The target is acyl-homoserine-lactone synthase from Rhizobiales bacterium UBA3134.

Target sequence: MIHVVTKANRAIYQEQMEEQFHIRHDIYVKQRKWMDLDRPDGREIDQFDNDDATYLLMLEDNRVIGGSRFVPTIKPHLMSEVFAFLANVRGVQRGHDIVEWTRIFIVPEKRSVFNLKKMYAGVLEYCLNEGFNTITIVMETWWIPRFLELGWDVIPLGEPMMHDNMEIIAVMVNI

Starting minibinder: MSRKLTPEERRRRRRNKRELKKFIAFLRSRPSLIQPGPDNPGVRYGHFDDEVIRAMNRAFASVSDEDAEAAGP

Structure prediction before any mutation:
Amino acid sequence: MIHVVTKANRAIYQEQMEEQFHIRHDIYVKQRKWMDLDRPDGREIDQFDNDDATYLLMLEDNRVIGGSRFVPTIKPHLMSEVFAFLANVRGVQRGHDIVEWTRIFIVPEKRSVFNLKKMYAGVLEYCLNEGFNTITIVMETWWIPRFLELGWDVIPLGEPMMHDNMEIIAVMVNI
Amino acid sequence: MSRKLTPEERRRRRRNKRELKKFIAFLRSRPSLIQPGPDNPGVRYGHFDDEVIRAMNRAFASVSDEDAEAAGP
Repeated sequence: MIHVVTKANRAIYQEQMEEQFHIRHDIYVKQRKWMDLDRPDGREIDQFDNDDATYLLMLEDNRVIGGSRFVPTIKPHLMSEVFAFLANVRGVQRGHDIVEWTRIFIVPEKRSVFNLKKMYAGVLEYCLNEGFNTITIVMETWWIPRFLELGWDVIPLGEPMMHDNMEIIAVMVNI
Repeated sequence: MSRKLTPEERRRRRRNKRELKKFIAFLRSRPSLIQPGPDNPGVRYGHFDDEVIRAMNRAFASVSDEDAEAAGP
């Protein structure tokens, strides 16, 4: 079941919020070796995990099995504060109808075609409910053909670049 | 960025784009999937009934096991 977690209801989800920080550390630091995100407490948290963030959490029996983070582009966000150099052709896109999508995951034991479809459907429904017409993403370039295959309208914001031995790109996706 | 698509890949992407537009129209034509919880209105969660699941499966038919194993940008 997908849950929407905001500042307003975050207290209800305190255990799940802690759980997703630990899962993010396992995936992004331990498995993907993104060592700039490493913390001594075994949680992956950055400056954009703040009151303005919204989380889509996929829960089973009150346990986190997947997640996504959304940050408003009219506020400081990952692309604007850390990766603006990736948007060197079209610029960092900002607007009340533009949201930044980061930190998509499904835990290894729950990775299935069905669960990934539910995450995508949940993201689309969230965007429609909130009036978001555009999503911005900083991602590895190997994701581009996967999003294009799904029929999403992917537009690069700049040239791909090597960063920490990964080829990354800034894109926008029109819904 | 400059990789050329095969004719099969182009046809599949065109079909998937049409199905995605249909799914978005379907979502717009009905009440939100994300509703307040029955026991706590502060809880907001998605209701995936059989109609939504059928529409979702049609729209995302090209999602593969490989995609699922890689889940996460």

Everything said here about structure and binding comes from computational prediction, not from measurement.

The first trial puts Leu20Lys + Phe48Gln into the starting binder, our initial parent, and predicted binding is reduced. Leu20, in the binder's first helix, rests against target Gly151 and Trp152, whereas lysine keeps only Trp152. Phe48, in a binder loop, lies against target Ile2, Lys118 and Ala121, whereas glutamine finds no lasting partner. Both mutations put a polar group where a hydrophobic one was in contact, which probably explains the loss, though we cannot divide the blame. The parent stays.

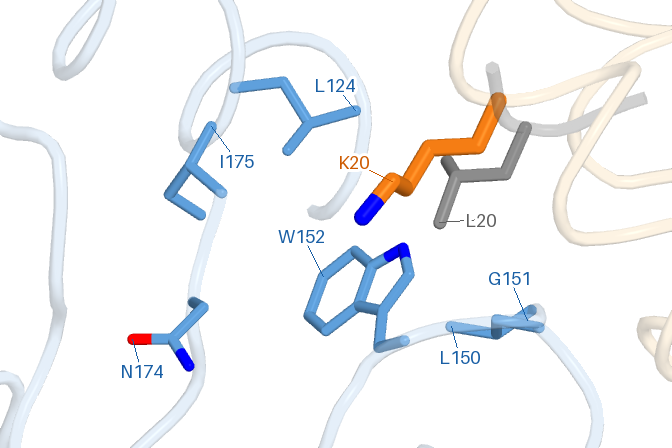
Leu20Lys near target Gly151 and Trp152, with the old side chain in gray, the new one in orange and target residues in blue. In every panel, a dashed line is a polar contact in that particular model; some don't hold up in repeat predictions, and the text doesn't count them.

With Leu27Ser + Phe48Trp, the design is expected to be a weaker binder. Leu27, also in the first helix, covers target Leu128, and the short, polar serine hardly reaches it. Tryptophan at 48 still meets target Lys118 and Ala121 but lets go of Ile2. The cost could come from lost hydrophobic contact at 27, a poorer fit at 48, or both. Neither mutation is kept.

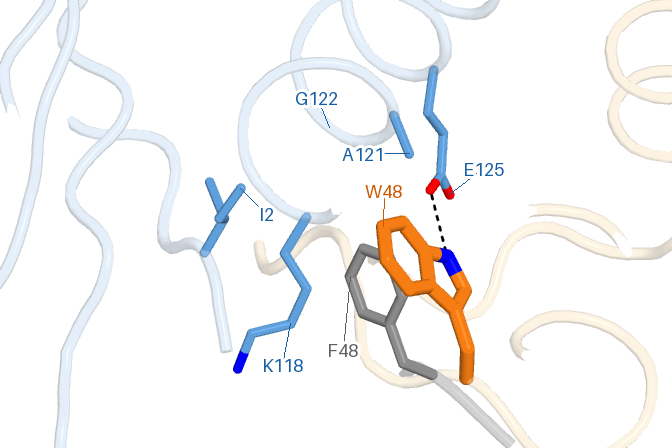
Phe48Trp beside target Ile2, Lys118 and Ala121.

Gly72Ser leaves predicted binding essentially unchanged. Gly72, in the binder's tail, only grazes target Arg32, Ile104, Trp142 and Trp143. Serine adds a hydrogen bond to target Arg111, but an exposed hydrogen bond often gains little, since both partners give up bonds to water to form it. The parent keeps glycine.

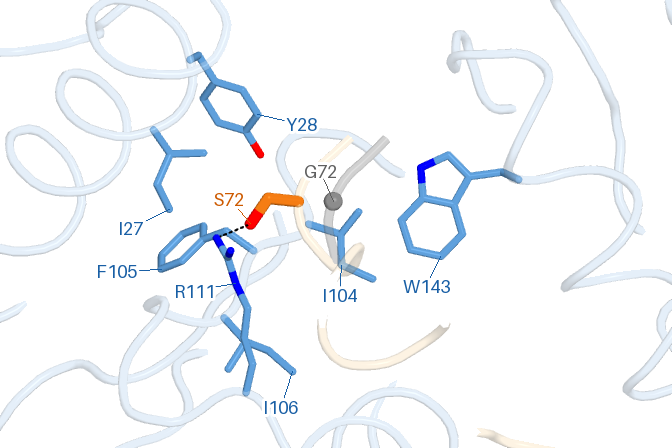
Gly72Ser with target Arg111, Ile104 and Trp143.

Next, Glu66Ile is predicted to impair binding. Glu66, in the binder's third helix, forms a hydrogen bond through its backbone to target Arg146. Isoleucine has little contact with that arginine, and binder Arg12 and Arg13 also stop pressing against target Glu149. An acidic residue probably suits the positive charge of Arg146 better, and a beta-branched side chain may disturb the helix that positions the backbone. Glu66 stays.

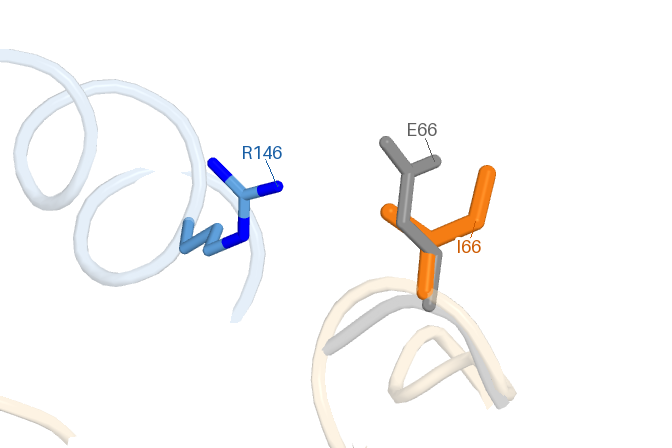
Glu66Ile next to target Arg146.

For Leu33Tyr, predicted binding is about the same. Both residues, in the loop before the binder's first strand, lie against target Glu125 and hydrogen-bond to it through the backbone. That bond needs no particular side chain, and the aromatic ring finds no new partner, which may explain the tolerance. Leucine is retained.

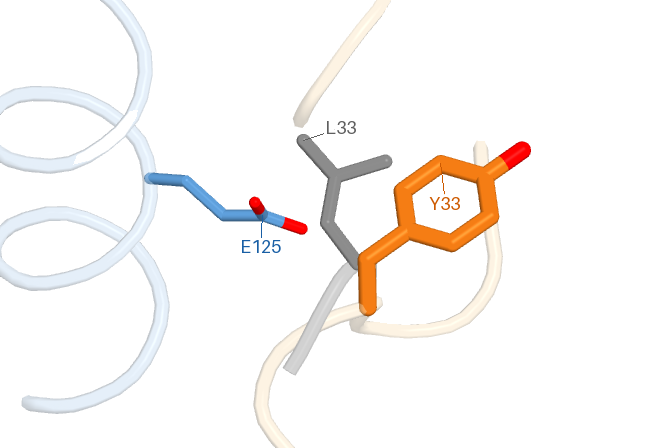
Leu33Tyr alongside target Glu125.

Ala71Val likewise makes no real difference to predicted binding. Ala71, in the third helix, is only loosely in touch with the target, while valine settles against target Phe105, Ile106 and Leu116. This looks like a good hydrophobic match, so the contacts do not explain the flat result. The mutation is not carried forward.

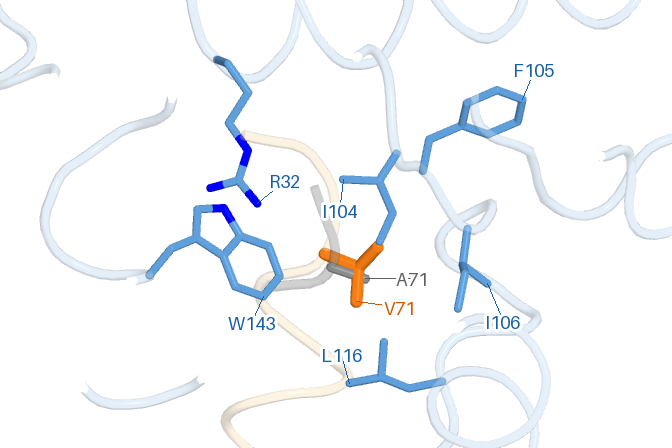
Ala71Val among target Phe105, Ile106 and Leu116.

The pair Leu27Arg + Phe60Trp is predicted to bind far worse. Arginine at 27 trades the hydrophobic contact with target Leu128 for a salt bridge to target Glu125. Phe60, in the binder's second helix, sits against target Lys117, Tyr120 and Ala121. Tryptophan keeps these, reaches target Leu124 and Leu150, and adds hydrogen bonds to Lys117 and Leu150. Elsewhere, however, binder Arg13 loses its salt bridge to target Glu149, and binder Ser32 its hydrogen bond to Glu125. The larger ring may shift the binder, or the loss of Leu27 may dominate. Either way, extra local contacts need not mean a better interface, and both mutations are dropped.

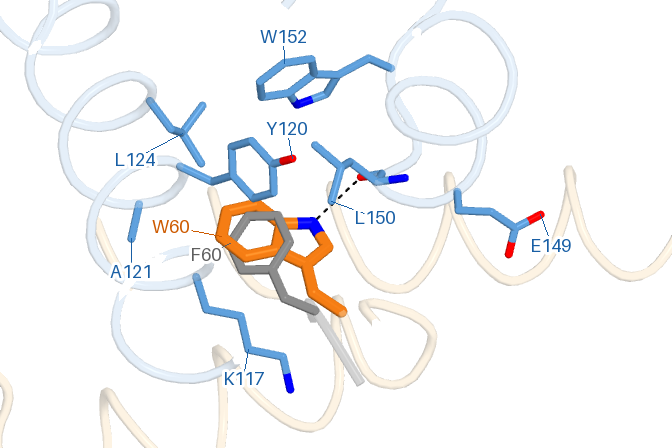
Phe60Trp with target Lys117, Tyr120, Ala121, Leu124 and Leu150.

Phe60Arg, tried alone, makes predicted binding much weaker. The variant cannot be placed on the target with confidence, so there are no new contacts to read. We can infer that the largely nonpolar surface beneath the ring, around target Tyr120 and Ala121, is a poor place to bury a charge. Phe60 remains.

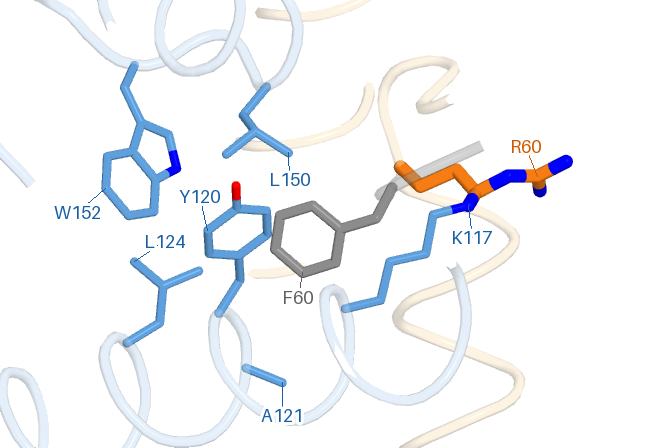
Phe60Arg amid target Lys117, Tyr120 and Ala121.

With Val63Ile + Pro73Ala, predicted binding is improved. Val63, in the loop between the binder's second and third helices, nestles among target Val113, Leu116, Lys117 and Tyr120. Isoleucine, longer by one carbon, keeps them all and extends to target Leu150, which binder Asn16 and Phe60 now contact too. At the binder's C-terminus, alanine gives up proline's contacts with target Ile104 and Met139 and only skims the surface. Better filling around position 63 is a plausible cause, although a freer tail could also contribute. This double mutant becomes the parent.

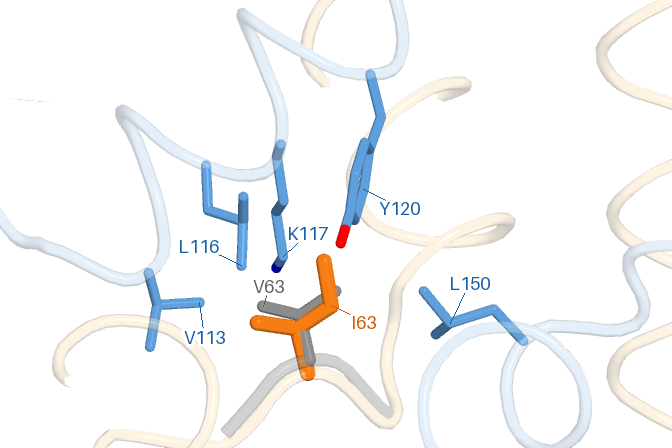
Val63Ile with target Val113, Leu116, Lys117, Tyr120 and Leu150.

Gly46Glu + Ala70Val is expected to give a stronger binder. Gly46, in the binder's second strand, pairs backbone to backbone with target Ile2. Glutamate preserves that hydrogen bond and lays a side chain against target Ile2, Gly122 and Glu125. In the third helix, valine keeps alanine's contact with target Trp142 and adds Arg146. An acid beside Glu125 is an unlikely electrostatic match, so any benefit at 46 probably comes from filling space and steadying the strand. The two contributions cannot be separated, and both mutations enter the parent.

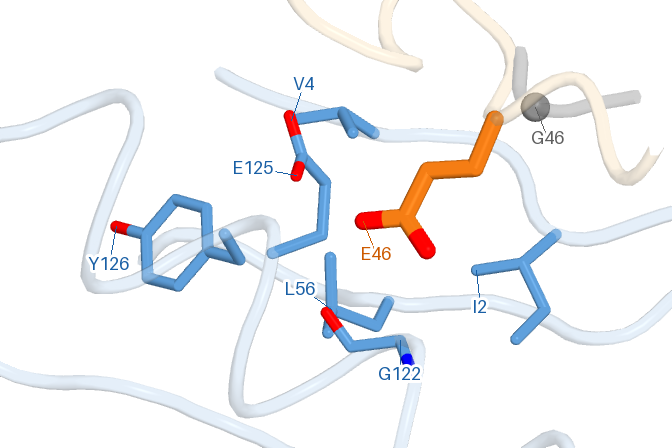
Gly46Glu beside target Ile2, Gly122 and Glu125.

Ser62Asp sharply reduces predicted binding. In the parent, Ser62 lies in the loop after the second helix and just brushes target Glu149, and the variant has no reliable bound arrangement. Aspartate may be repelled by Glu149, or it may distort the loop that presents binder Ile63. A position with little contact can evidently still be sensitive, and serine stays.

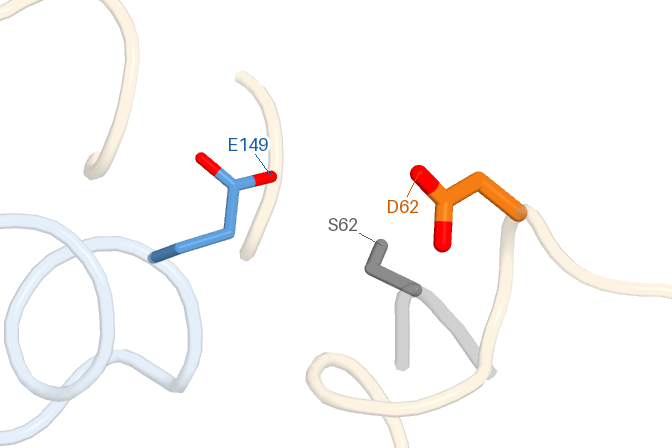
Ser62Asp near target Glu149, with the variant overlaid on the parent's pose.

After Phe60Asp, the design is predicted to bind much worse. The parent's ring lies against target Lys117, Tyr120, Ala121 and Leu150, while the aspartate variant yields no trustworthy complex. The nearby lysine does not rescue an acid. Since charges of both signs are poorly tolerated here, and tryptophan was part of an unfavorable pair, the site seems to want a hydrophobic side chain of about phenylalanine's size. The mutation is discarded.

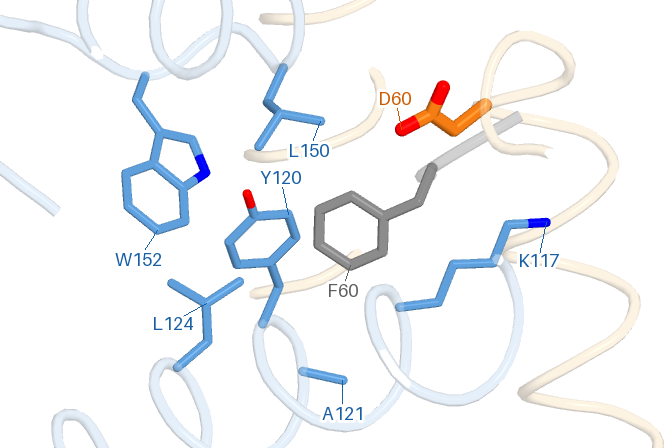
Phe60Asp with target Lys117, Tyr120, Ala121 and Leu150, the variant overlaid on the parent's pose.

Under Val43Gln, predicted binding hardly moves. Val43, just before the binder's second strand, has only glancing contact with target His3, Ile12 and Tyr13. Glutamine reaches Ile12 and Tyr13 more fully, and the backbone of binder Arg44 gains a hydrogen bond to Tyr13. These additions may be too peripheral to matter, and valine is kept.

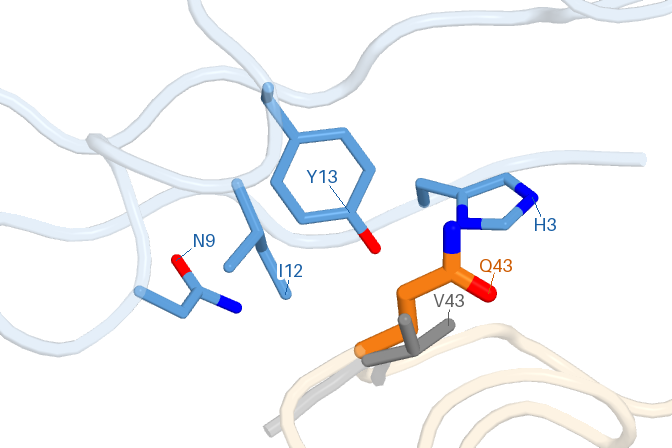
Val43Gln near target His3, Ile12 and Tyr13.

Glu46Ile is predicted to improve binding. Isoleucine retains the backbone pairing with target Ile2 and the contacts with Ile2, Gly122 and Glu125, and it adds target Val4. Binder Ile24 and Leu27 also reach target Leu124, although binder Asn16 and Ser32 lose hydrogen bonds to target Glu149 and Glu125, respectively. As this is a single mutation, the gain belongs to position 46. Isoleucine probably helps because it favors strands, matches its hydrophobic neighbors and removes a negative charge beside Glu125. It joins the parent.

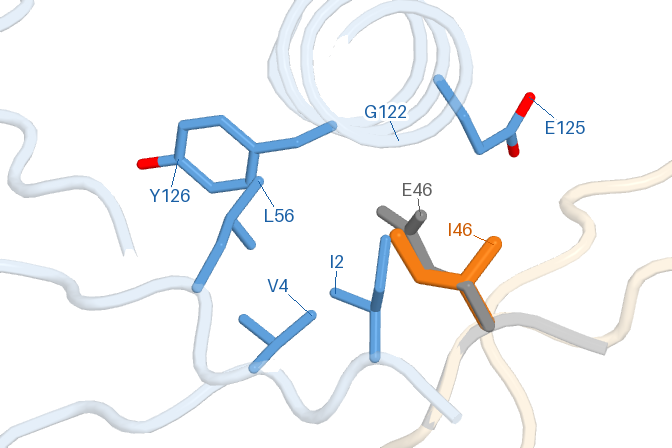
Glu46Ile among target Ile2, Val4, Gly122 and Glu125.

Phe48Met + Ile63Met gives no appreciable change in predicted binding. Methionine at 48 holds target Lys118 and Ala121 but not Ile2, and methionine at 63 meets the same target residues as isoleucine, from Val113 to Leu150. Both sites seem to accept a flexible hydrophobic side chain, unless opposite effects cancel. Glutamine and tryptophan at 48 also lost Ile2, so that contact alone is unlikely to explain the earlier setbacks. The parent stands.

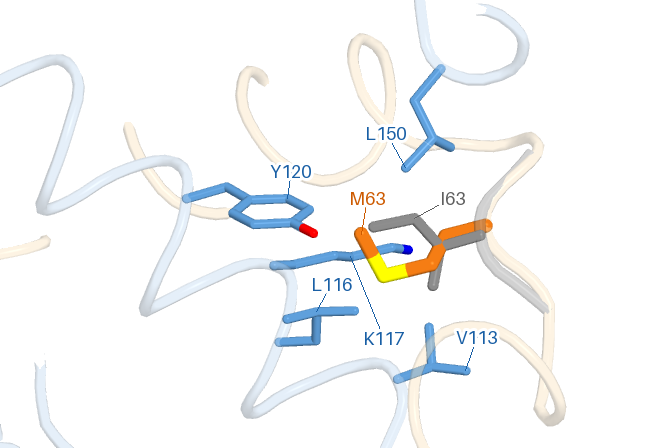
Ile63Met with target Val113, Leu116, Lys117, Tyr120 and Leu150.

The best design overall is therefore the one from the Glu46Ile trial, carrying Gly46Ile + Val63Ile + Ala70Val + Pro73Ala relative to the start. It is predicted to bind far better than the starting design, with a confidently modelled interface.

Final sequence: MSRKLTPEERRRRRRNKRELKKFIAFLRSRPSLIQPGPDNPGVRYIHFDDEVIRAMNRAFASISDEDAEVAGA

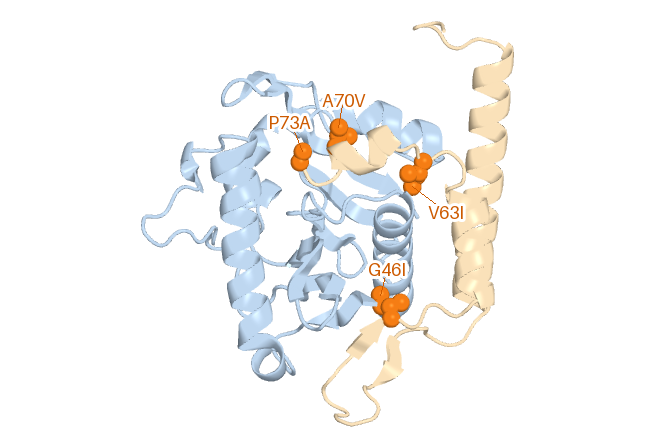
The whole final complex, with the target in pale blue, the binder in pale orange and the side chains that differ from the start as orange spheres.

The predictions favor a binder that covers the target helix from Val113 to Leu128, and neighboring Leu150 and Trp152, with well-fitted hydrophobic side chains. On the binder, that means phenylalanine at 60, isoleucine or methionine at 63, and phenylalanine or methionine at 48. Leucines at 20 and 27 also seem worth keeping, though they were changed only in pairs. The models further favor a binder strand paired with target Ile2 and Val4, carrying a hydrophobic, beta-branched residue at 46. Valine at 70 and alanine at 73 belong to the best design, but their separate value is unknown.

Around this core, the modelled interface matches charges: binder Arg12 and Arg13 with target Glu149, binder Arg44 with target Glu130, and binder Glu66 and Asp67 with target Arg146. The predictions argue against a charge at binder position 60, aspartate at 62 and isoleucine at 66, and less firmly against polar residues at 20, 27 and 48 or tryptophan at 48 and 60. The mutations tried at 33, 43, 71 and 72 are tolerated but bring no predicted gain.